# Designing a minibinder against a GNAT family N-acetyltransferase

The target is a GNAT family N-acetyltransferase from Micrococcaceae, possibly just one domain of it.

Target sequence: MTTTLTLLDPAGPDREALTDPTPLFDLRVAERFRGRCLGVEILTALTRHVFETMPDVDRFEGQTREDNSPMLRTFQRAGWVKEAHYRRGWPVEGGEPVASVAYAMLRQDWENGTTTPVPWE

Starting binder sequence: MDFFARGVTPREYRRARRAARRNPRYRRLFEEFERRERAGEIVVALRWKDGFILPDVISISER

This is the structural model for those sequences.
């Protein structure tokens, strides 16, 4: 299966007006698409788009709930590296907040096919 | 549970959506993003710390 990413507005913002060029993404996939590894193909295509069209960007970020196992697996399979665990960082309507976990892909790792670890400590 | 990664809070989204009303290009992007999200399509938005949000839609082609 081949996933083709087509964006409605590939031009993006005025890059020189941004103080931090690092984007974060918000992705929602309908339930009928779950379990097909489609998330990895989508994230890989989106990462390529960001790095190829935004040369001032050296890292690309995303966060999800700690209990979103499919998204966690997607990050991991796409070669993204966990960078943060924000305790109670994800609000839940009608319930207790859960943790938010942050992942990122570095341009250098994307270009070289490497995985640079986070130096915890 | 959907594959949802938080790049944009509801408050940030609403602020950006209001700001976009004066720019027909971005207003149409927000409208299309909301329409396709309600239809259950795969949607994406990019956010920057400056508060700029670029809503968009991913089209998927299968062989």

All structures and binding effects described here are computed predictions rather than experimental measurements.

## Variant 1

How do the binder edits R25→K, I42→V and L46→P affect the starting design?

The predicted effect is negative, and no reliable pose emerges. Originally, helical R25 forms a salt bridge with target D9, loop residue I42 rests on target V29 and F33, and strand residue L46 meets target F25 and F60. Proline lacks a backbone NH and may disrupt that strand. The starting design remains the current lead.

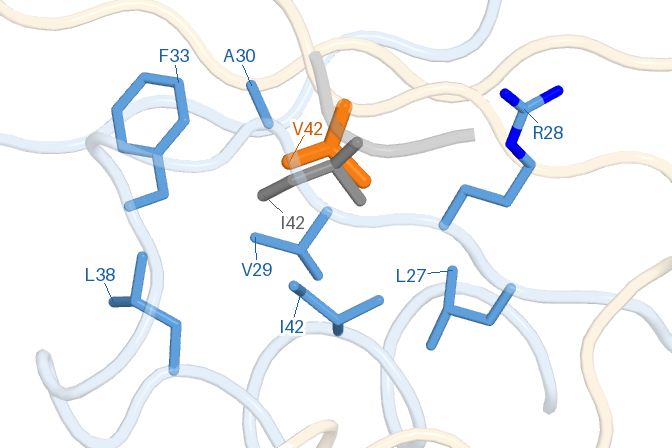
I42→V near target V29 and F33, with the old side chain gray, the new one orange and target residues blue. Dashes in these pictures mark polar contacts in a single prediction; only those that persist from model to model count as bonds in the text.

## Variant 2

What follows from A5→F and V43→A?

The pair is expected to reduce affinity, leaving the placement uncertain. In the lead, loop residue A5 touches target F25, and strand residue V43 pairs its backbone with target R28. Phenylalanine may crowd the first site, while alanine favors strands less than valine. Neither edit is kept.

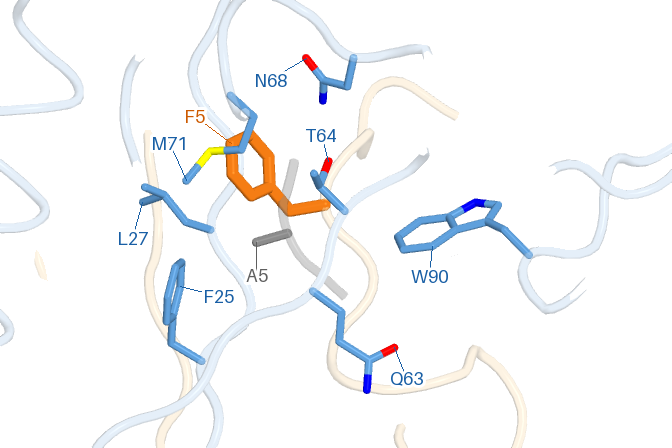
A5→F near target F25 and L27, laid onto the earlier design's pose.

## Variant 3

What happens with F4→T and D50→L, both in loops?

This variant is predicted to bind more weakly and has no dependable pose, so the lead stands. F4 normally lies against target W90, while D50 hydrogen-bonds to target T19. Threonine offers less nonpolar surface and leucine's side chain cannot hydrogen-bond, so either loss could matter.

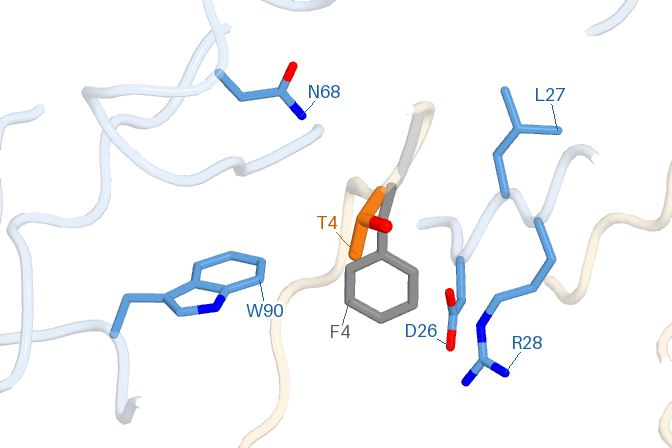
F4→T near target N68 and W90.

## Variant 4

How does the binder fare with D2→W, L46→W and I58→D?

These edits are predicted to destabilize the complex greatly and are dropped. No convincing arrangement is found. The lead's D2 backbone bonds to target N68, and its strand residues L46 and I58 cover target F25/F60 and L5, respectively. Extra bulk at 46 or charge at 58 may suit those nonpolar surfaces poorly.

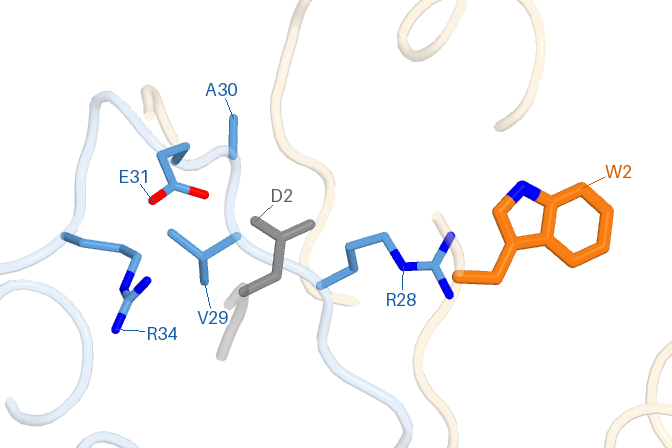
D2→W near target V29 and R34, laid onto the earlier design's pose.

## Variant 5

What is the effect of I42→W, V43→W and D50→Q?

Affinity is expected to fall, and the binder's position is unresolved. Adjacent tryptophans may crowd the stretch beside target R28, V29 and F33, while the longer glutamine may not reproduce D50's bonds to target T19. The lead is unchanged.

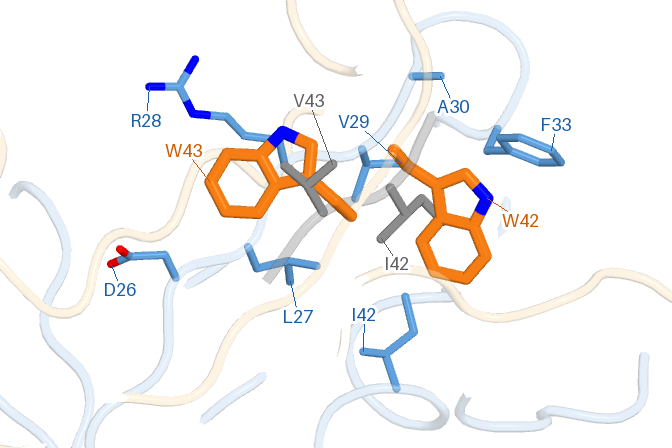
I42→W and V43→W near target R28, V29 and F33.

## Variant 6

Where do R6→V, I42→L and L46→D leave the design?

The predicted effect is negative, without a trustworthy pose, and the edits are discarded. Loop residue R6 had reached target W90 and the backbone of G89, which valine may be too short to do. Aspartate would also put charge against target F25 and F60.

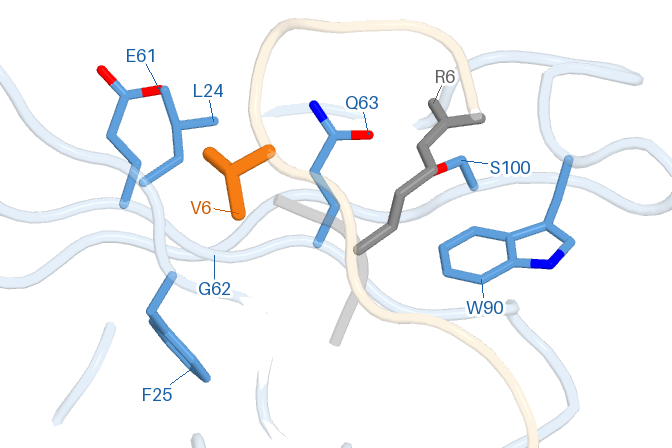
R6→V near target Q63 and W90, laid onto the earlier design's pose.

## Variant 7

What results from R6→K and R25→K?

Weaker binding is predicted, with no well-defined pose. Lysine keeps the charge but lacks arginine's flat, multiply hydrogen-bonding tip, which may matter at target G89, W90 or D9. The starting design stays ahead.

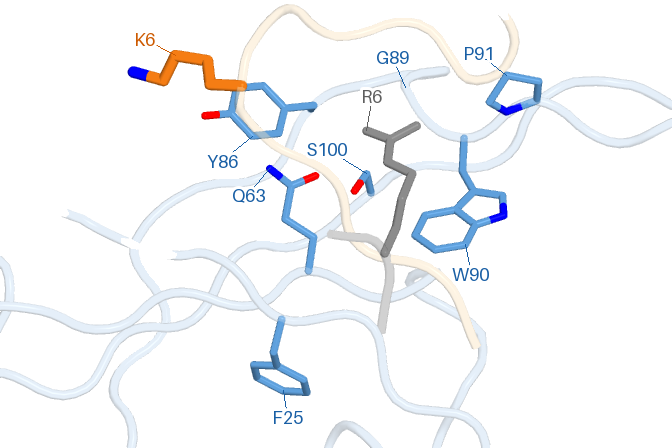
R6→K near target G89 and W90, laid onto the earlier design's pose.

## Variant 8

How do the strand edits V43→F, R47→F and L54→I compare with the lead?

Predicted affinity is essentially unchanged, so they are not adopted. Positions 43 and 47 keep their backbone bonds to target R28 and L24, and their new rings touch target R28 and D26. Residue 54 trades target G12 for P13. Losses elsewhere, including binder K49's salt bridge with target D20, may offset the added packing.

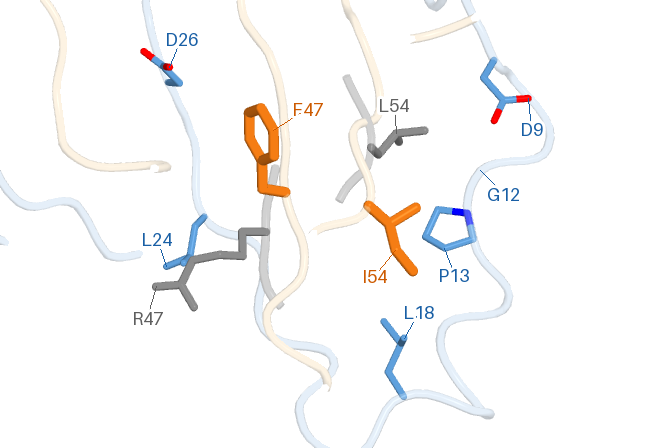
R47→F and L54→I near target P13, L24 and D26.

## Variant 9

What do R6→E, R47→I and S59→R do?

Together they are expected to enhance affinity, and this variant becomes the current lead. The binder's N-terminal loop rearranges. R6's contacts with target Q63, G89 and W90 give way to E6 pairing backbones with target L27 and touching M71, while binder G7 takes over the backbone bond to Q63.

I47, a strand-favoring residue, preserves the pairing with target L24, and position 59 still only grazes the target. The new loop arrangement may explain the gain, but no edit is isolated.

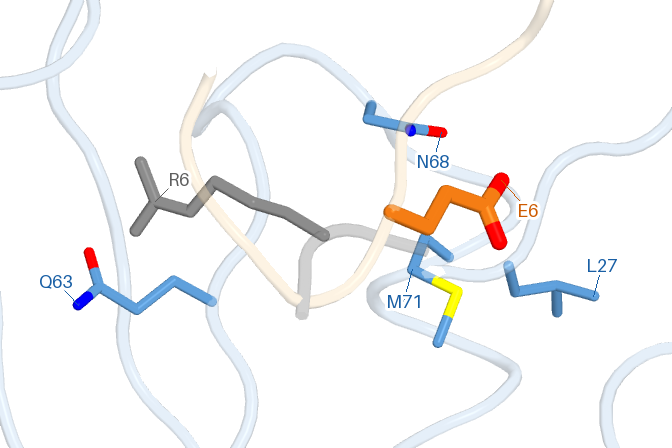
R6→E near target L27, Q63 and M71, with the old binder laid onto the new pose.

## Variant 10

How does the new lead respond to G7→E and F52→Y?

The predicted effect is strongly negative, and a credible pose is lost. G7's backbone bond to target Q63 may depend on glycine's small size or flexibility. Strand residue F52 had contacted target A17 and L18, where a hydroxyl could be awkward. Both edits are set aside.

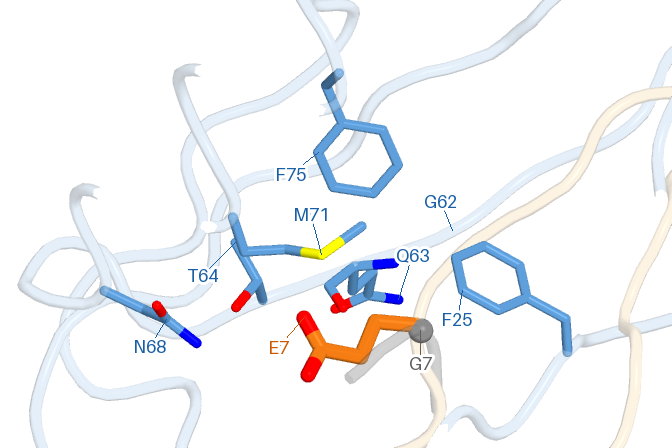
G7→E near target Q63 and M71, laid onto the earlier design's pose.

## Variant 11

What comes of F33→Y in a helix and D56→F in a strand?

This variant is predicted to bind more tightly and takes the lead. Y33 keeps the ring's packing against target D26 and R28 and adds hydrogen bonds to D26, including its backbone. Whereas D56 only brushed target L7, F56 spreads across target L5, T6, L7, L46 and H49. Both satisfying a polar group and covering a largely nonpolar patch plausibly contribute.

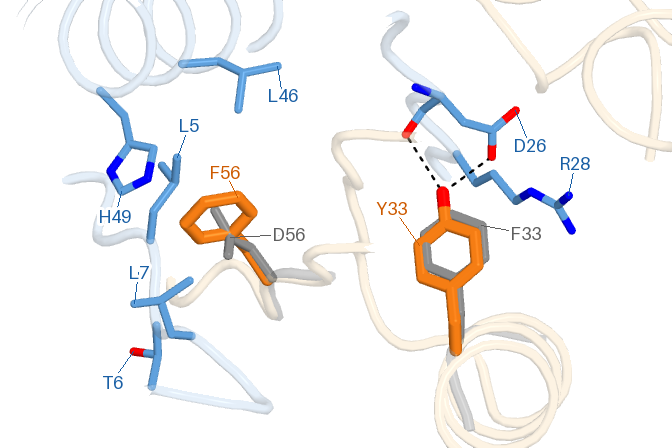
D56→F and F33→Y near target L5, L7, D26, L46 and H49.

## Variant 12

What changes with F4→E, V8→I and F56→E?

The combination is expected to reduce affinity and is not retained. E56 hydrogen-bonds to target H49 and still touches L7, but gives up the ring's broader packing, a likely cost. Position 4 goes from resting on target R34 to skimming it. In the loop, I8 keeps valine's contacts with target L24, F25 and D26.

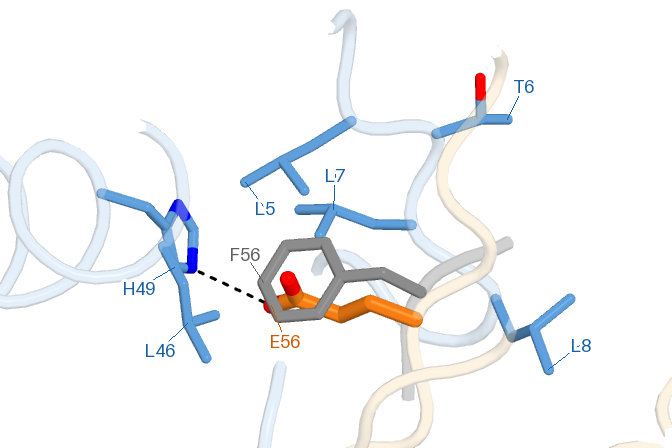
F56→E near target L5, L7, L46 and H49.

## Variant 13

How do F4→H, L54→R and P55→G play out?

The predicted effect is neutral, and the lead holds. H4 makes only glancing contact with target R34. R54 touches target L7 as leucine did, perhaps through its aliphatic stem. G55 loses proline's packing against target L8 but keeps the backbone bond, suggesting that this strand segment tolerates some side-chain variety.

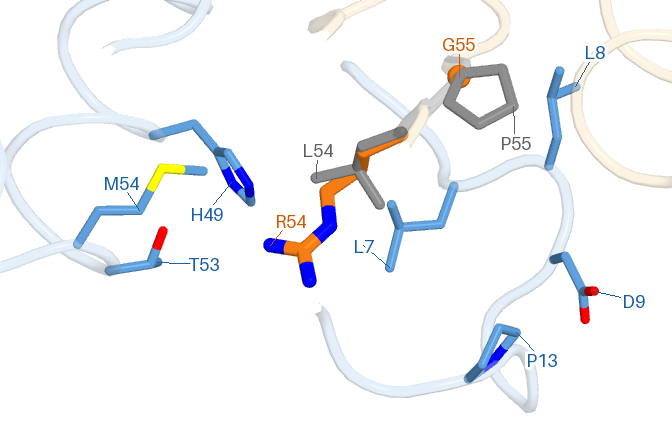
L54→R and P55→G near target L7 and L8.

## Variant 14

What is the outcome of W48→R and I58→L, both in strands?

They are predicted to destabilize the complex and are left behind. W48 nestles among target P13, L18, P21, P23 and M54 and hydrogen-bonds to P21's backbone. Arginine replaces all this with a bond to target A17's backbone. Since L58 retains contact with target L5 and I42, losing tryptophan is the likelier cause.

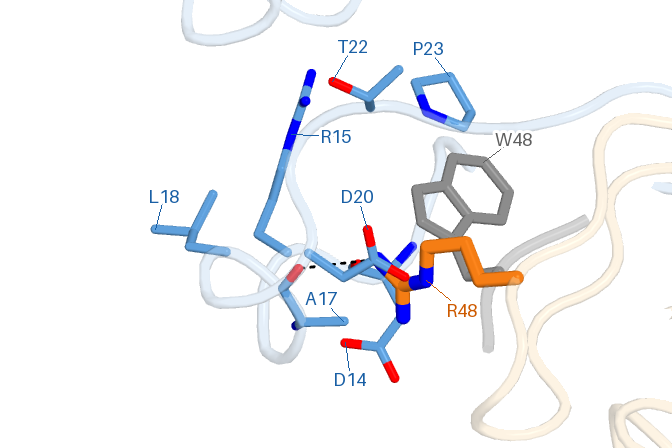
W48→R near target A17, L18 and P23.

## Variant 15

What do M1→D, D2→L and A45→Y bring?

Much weaker binding is predicted, so the lead is kept. The first two positions have little target contact before or after, and strand residue Y45 preserves alanine's backbone pairing with target D26. Elsewhere, binder E6 loses its contacts with target L27, N68 and M71. That disturbance may contribute, but the contacts do not reveal which edit is responsible.

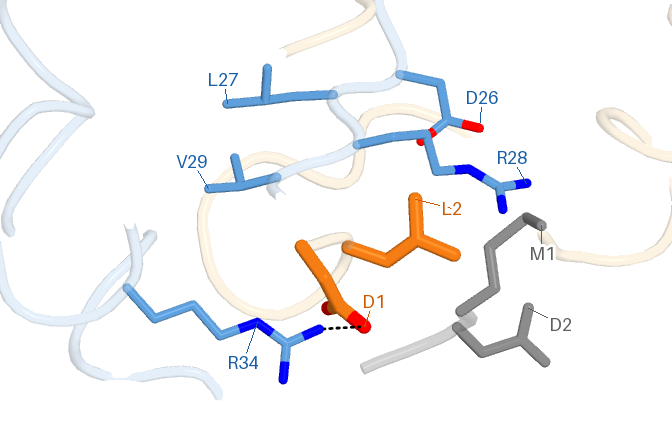
D2→L and M1→D near target R28 and R34, with the old binder laid onto the new pose.

## Variant 16

How does the lead change with V8→I and E62→V?

The pair is predicted to stabilize the complex and is carried forward. I8 keeps its backbone bond to target F25 and its packing on L24 and D26, and now packs against F25 too. Near the C-terminus, E62 barely reached target M1, and V62 has no lasting contact. Isoleucine's extra carbon may help, although it also appeared in the unfavorable variant 12 and is never tested alone.

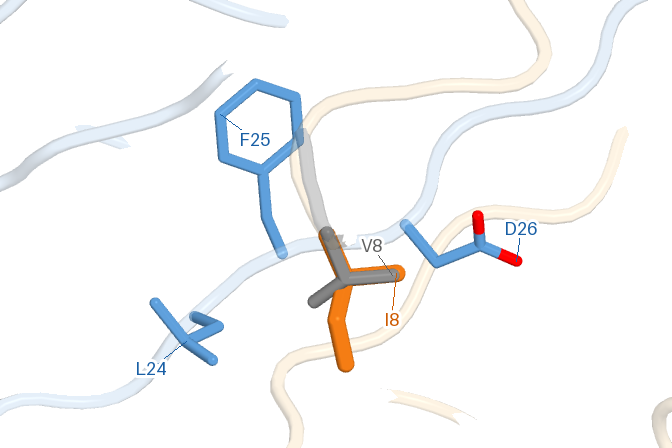
V8→I near target L24, F25 and D26.

## What the predictions favor

Variant 16 is the best design overall and is predicted to bind far more tightly than the start, with a confidently modelled interface. It carries R6→E, V8→I, F33→Y, R47→I, D56→F, S59→R and E62→V.

Final binder sequence: MDFFAEGITPREYRRARRAARRNPRYRRLFEEYERRERAGEIVVALIWKDGFILPFVIRISVR

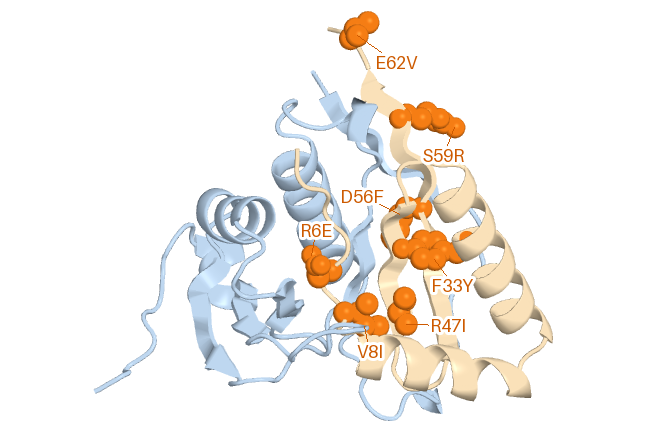
The final complex, with the target pale blue, the binder pale orange and side chains that differ from the start as orange spheres.

The predictions favor extensive backbone pairing. Binder positions 43, 45 and 47 pair with target R28, D26 and L24, while 55, 57, 59 and 61 follow target L8, T6, T4 and T2. The N-terminal loop adds bonds to target F25, L27, V29 and Q63.

Around this framework, the favored binder side chains are tryptophan at 48 for the target's proline-rich pocket, phenylalanine at 56 for the patch around target L5 and L7, and aliphatic residues at 8, 42, 46 and 58. Favored polar partners are Y33 for target D26, R25 for target D9 and D50 for target T19, with glycine retained at 7.

The predictions argue against charge at binder positions 46, 48 and 56, proline at 46, and enlarging G7. Because every variant combines edits, these position-by-position preferences remain inferences.